Designing a minibinder against a bacterial STAS domain-containing protein

How can a small helical protein grip a surface that is both oily and polar? The site on this bacterial STAS domain-containing protein is mostly helical, and it sets aromatic and aliphatic side chains among hydroxyls, amides and acids. A binder has to cover the oily groups without stranding the polar ones.

Target: MKALSYGEITDGGLSVFQSVARLDDDNRLVLTFEGAIRIDNPYRYLSSYLDELARVLPQHPITSTVMDFVKMRFCNSNGFYVIMDIVDAVYNLVPGRVTVRRILDDDWQHETLPILLNLNEEHVAARTTFEDVKET

Starting binder, 79 residues: RDEKRDIRLILATMAAADSAEEAAEELLSSQVVPVEEWIDLVYELIEENEDDPEIREKAEGLIEVLEEIKELLEEEEEQ

All structures and outcomes here come from computation, not from measurement. At the start, the binder's first helix lies across target F80, Y81, M84 and I115, while its second meets target S77. Each mutant carries one edit to the binder and is compared with the working design, the best one up to that point.

1. Is the R56->V mutant predicted to outperform the working design at binding? No, they perform alike. Neither arginine nor valine keeps in touch with the target from this spot in the binder's fourth helix, so the interface has little to gain or lose. R56 stays.

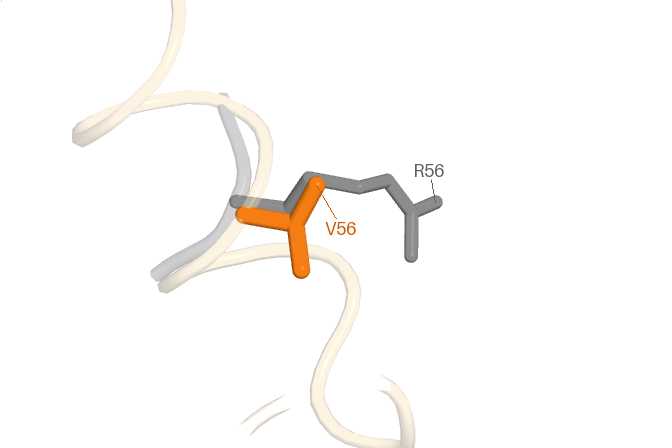
R56->V, with no target residue near enough to draw; close-ups show the old side chain in gray, the new in orange and target residues in blue. Throughout, dashed lines are the polar contacts of just the one model drawn; a bond that most other predictions lack is treated as absent in the text.

2. Is the S30->T mutant predicted to bind more strongly? Yes, it appears to. In the second helix, serine only grazes target N78, whereas threonine rests against target S77, N78 and Y81. Binder T13 gains a hydrogen bond to target S77 and binder V32 meets target Y81, although binder E26 loses two of its three bonds to that serine. The added methyl probably fills spare room while the hydroxyl still suits the polar surroundings. T30 joins the working design.

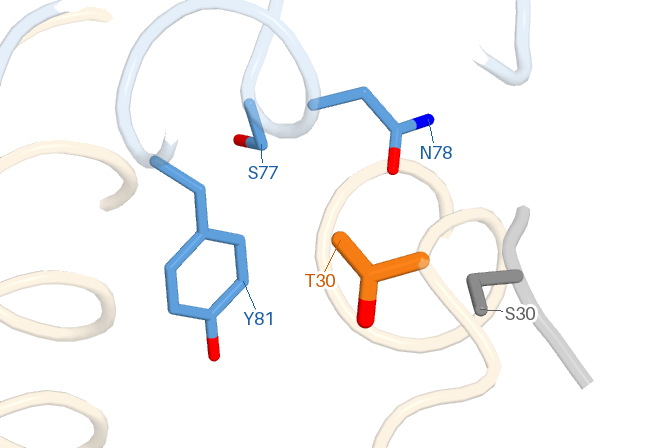
S30->T beside target S77, N78 and Y81.

3. Could L9->F strengthen binding? No, it is predicted to weaken it greatly. Like leucine, the ring touches target S77, F80 and Y81 from the first helix. But binder R8 loses its hydrogen bond to the target I115 backbone, T13 loses its bond to target S77, and E26 rearranges. A flat ring may seat the helix differently, so L9 stays.

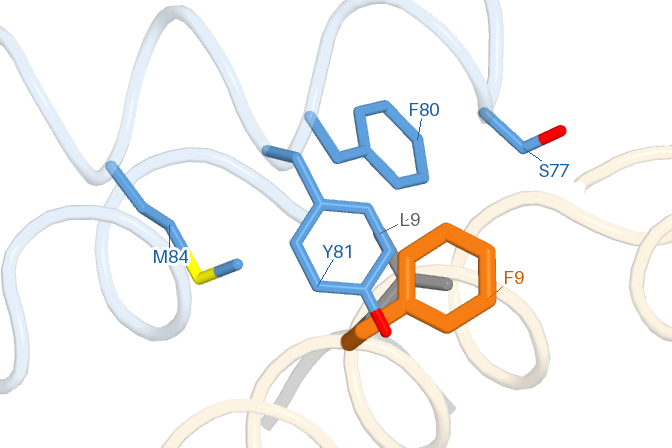
L9->F with target S77, F80, Y81 and M84.

4. Is A15->V a predicted upgrade for binding? No, it is a sideways move. Valine turns the first helix's glancing contacts with target E111 and I115 into firmer ones, but binder A12 loses touch with target L116. Gain and loss may cancel, and A15 remains.

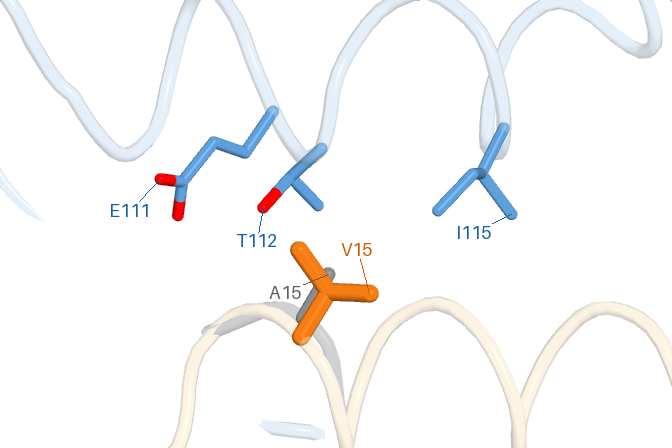
A15->V near target E111, T112 and I115.

5. Does the E26->Q mutant bind better than the working design in the model? No, they perform alike. Glutamine reaches as far from the second helix as glutamate and keeps a hydrogen bond to the target S77 backbone. The negative charge seems dispensable, but the working design keeps E26.

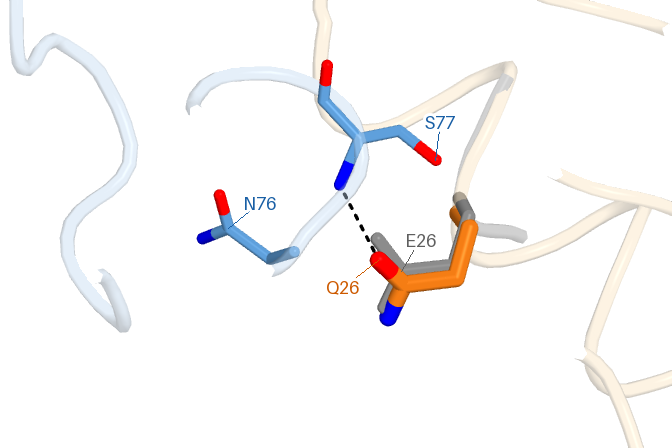
E26->Q beside target N76 and S77.

6. Is the L9->M mutant expected to bind more strongly? No, it appears to bind far more weakly. Methionine keeps leucine's partners and adds target M84, yet binder R8 again loses its bond to the target I115 backbone. Being oily is apparently not enough, and a flexible, unbranched chain may fit less snugly. The edit is dropped.

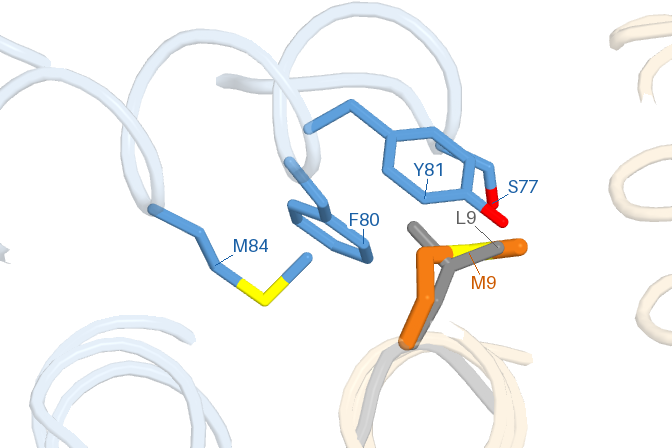
L9->M with target S77, F80, Y81 and M84.

7. Could A12->M tighten binding? No, the prediction is a large loss. Alanine's methyl sits against target F80, I115 and L116. Methionine reaches target M84 as well, but the bond from binder R8 to the target I115 backbone disappears. The longer chain probably props the first helix away from a close fit, so A12 stays.

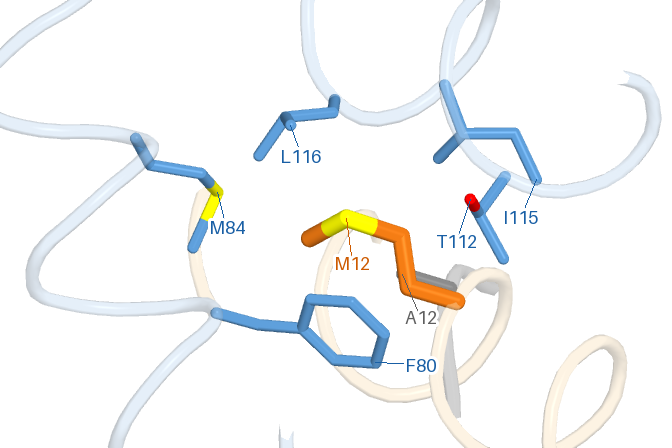
A12->M among target F80, M84, T112, I115 and L116.

8. Is D6->F an upgrade in predicted binding? No, it is a steep downgrade. Aspartate, early in the first helix, hydrogen-bonds to target Y81, while phenylalanine can only lean against it. Binder T30 also loses that tyrosine, and R8 its bond to the target I115 backbone. Nonpolar contact seems a poor substitute for the hydrogen bond, and D6 is kept.

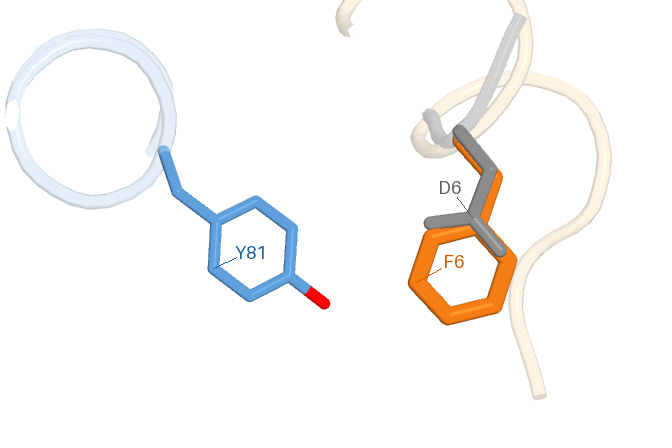
D6->F beside target Y81.

9. Should the A16->I mutant outperform the working design at binding? No, it underperforms in the prediction. Isoleucine keeps alanine's contact with target F80 and adds target W108. However, binder A12 loses target L116, and R8 its bond to the target I115 backbone. Bulk here may disturb the rest of the first helix, so A16 remains.

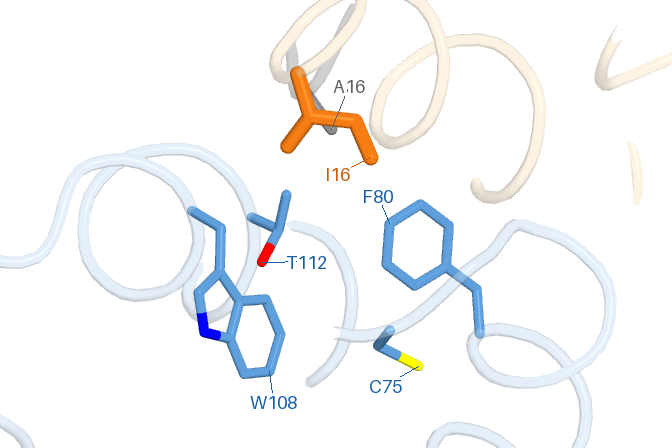
A16->I near target C75, F80, W108 and T112.

10. Is the A12->T mutant predicted to hold the target more tightly? No, it appears to bind more weakly. Threonine still touches target F80 and L116 but trades target I115 for T112. Together with methionine, this suggests room for little more than a methyl, and a hydroxyl may also sit poorly among oily neighbors. Alanine stays.

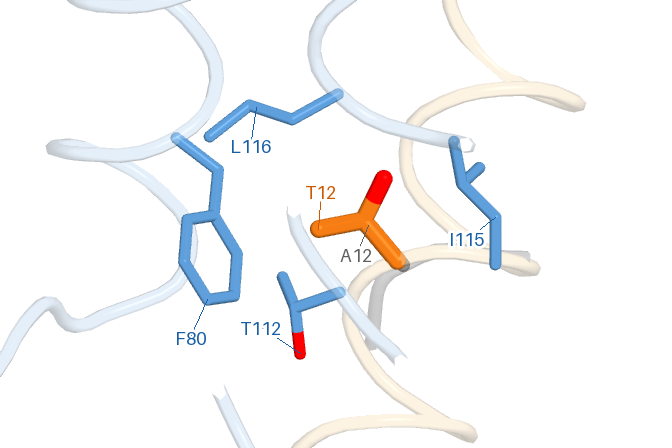
A12->T among target F80, T112, I115 and L116.

11. Could S29->T improve binding? No, it is predicted to reduce it. From the second helix, serine brushes target N78, and threonine just brushes target S77 as well. These faint contacts do not explain the loss. The same swap that helps at position 30 is rejected one residue away.

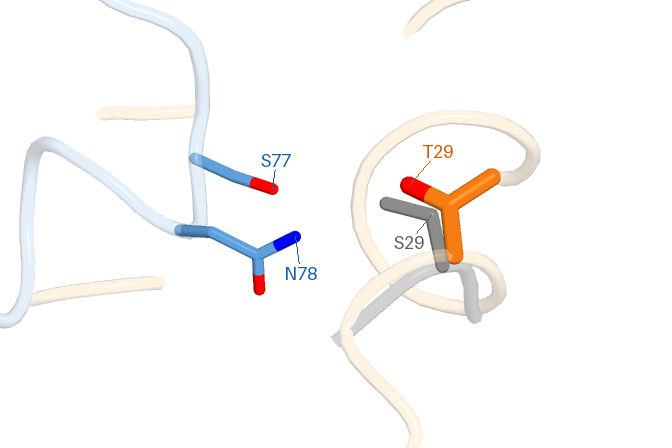
S29->T near target S77 and N78.

12. Is E26->V an upgrade for modelled binding? No, it is a large downgrade. Valine's side chain cannot hydrogen-bond to the target S77 backbone, and only its main chain bonds to that serine. Binder T13 loses target S77, A16 loses target F80, and R8 its bond to the target I115 backbone. Since glutamine is tolerated, a long polar side chain is probably what matters. E26 stays.

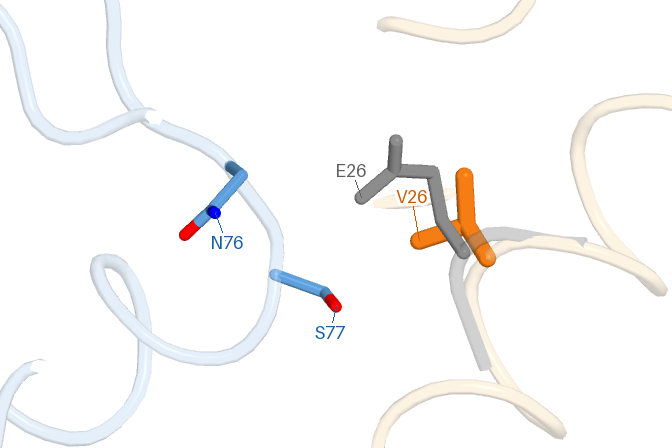
E26->V beside target N76 and S77.

13. Is the D6->N mutant computed to bind better than the working design? No, they perform alike. Asparagine is about the size of aspartate and preserves the hydrogen bond to target Y81. Set beside phenylalanine, it suggests that this bond counts for more than the charge. D6 is retained.

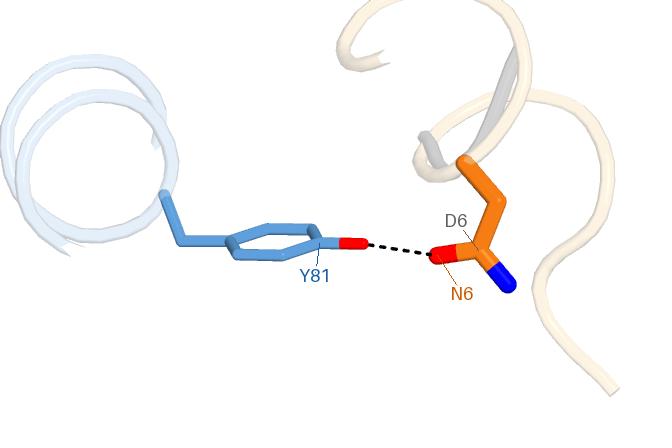
D6->N beside target Y81.

14. Is the L9->K mutant predicted to bind more strongly? No, it appears much weaker. Lysine touches target S77 and Y81 but gives up F80, as does binder A16. Binder R8 and T13 each lose a hydrogen bond, which E26's new bonds to target S77 do not offset. A flexible, charged chain likely fits this oily spot poorly, and leucine stays.

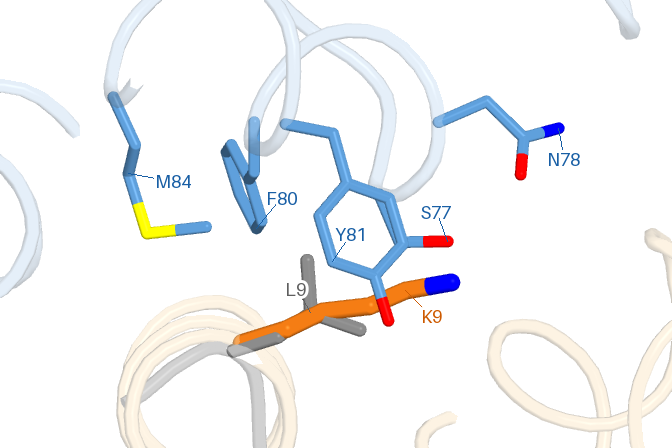
L9->K with target S77, N78, F80, Y81 and M84.

15. Could R8->V boost binding? No, predicted binding falls. From the first helix, arginine forms a salt bridge with target D88, bonds to the target I115 and L116 backbones, and lies along target M84, I115 and N118. Valine keeps only the nonpolar contacts with target M84 and I115. Binder R5 newly meets target M84 and E26 adds a bond to target S77, but these apparently cannot replace arginine's polar links. R8 is kept.

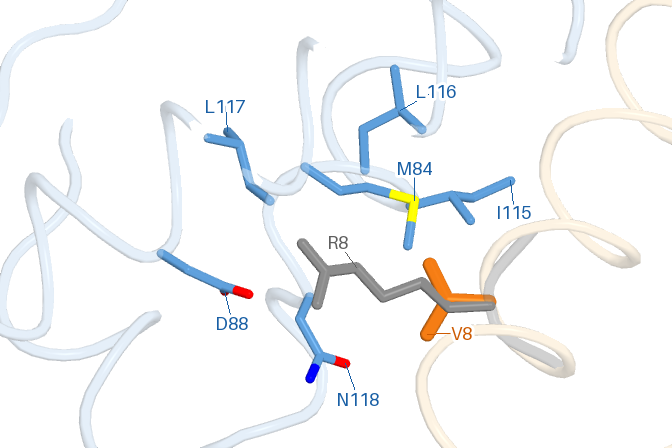
R8->V with target M84, D88, I115, L116, L117 and N118.

16. Is L9->W a predicted step up for binding? No, it is a step down. Tryptophan keeps leucine's partners, adds target M84 and hydrogen-bonds to the target S77 backbone, while binder Q31 gains a bond to target Y81. Yet binder T13 and T30 lose target S77, and E26 swaps its bond there. The largest replacement costs the least, perhaps thanks to its new bonds, so leucine's advantage seems to be shape more than size. L9 stays.

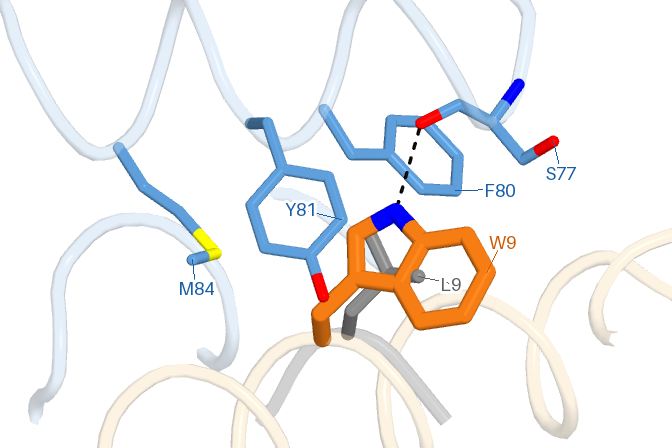
L9->W with target S77, F80, Y81 and M84.

17. Is the R1->S mutant predicted to outperform the working design at binding? Yes, it comes out ahead. Neither residue makes lasting contact with the target from the binder's N-terminal tip, so the contacts offer no explanation. Serine often caps the start of a helix, but such a role here is only a guess. S1 joins the working design.

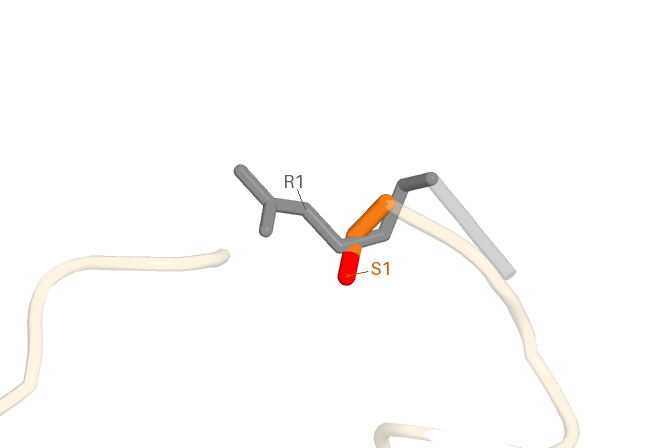
R1->S, with no target residue near enough to draw.

18. Is the I55->V mutant expected to bind more strongly? No, it appears comparable. The edit trims one carbon from a fourth-helix side chain that has no regular contact with the target before or after. I55 stays.

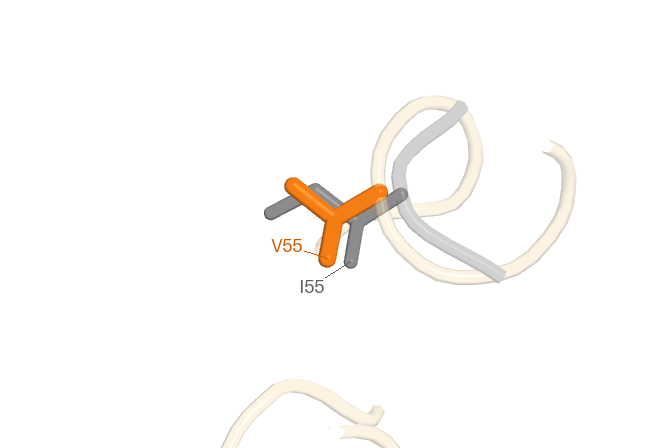
I55->V, with no target residue close enough to show.

The best design overall carries S30->T and R1->S. It is predicted to bind far better than the starting binder, and its interface is modelled with confidence.

Final binder: SDEKRDIRLILATMAAADSAEEAAEELLSTQVVPVEEWIDLVYELIEENEDDPEIREKAEGLIEVLEEIKELLEEEEEQ

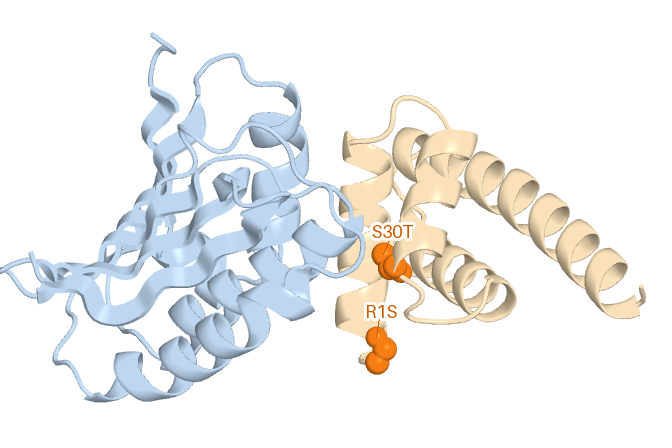
The final complex, with the target in pale blue, the binder in pale orange and the side chains changed by S30->T and R1->S as orange spheres.

What, then, does this target want? The predictions favor a closely fitted nonpolar center: leucine at binder position 9 against target F80 and Y81, and alanine at 12 and 16 against target F80. Position 15 accepts alanine or valine.

Around that center, they favor polar side chains with the right reach. Binder R8 ties into target D88 and the backbones of target I115 and L116, while binder R5, never edited, links target Y43 and D85. Position 6 takes aspartate or asparagine for target Y81, and position 26 glutamate or glutamine for target S77. Threonine is preferred at 30, with binder T13 and V32 in support, and serine at 29 and, for unclear reasons, at 1.

The predictions argue against enlarging positions 12 and 16, replacing leucine at 9, or trading the hydrogen bonds at 6, 8 and 26 for oily side chains. A new contact is no gain in itself, because it often costs an existing one, most commonly the bond from binder R8 to the target I115 backbone.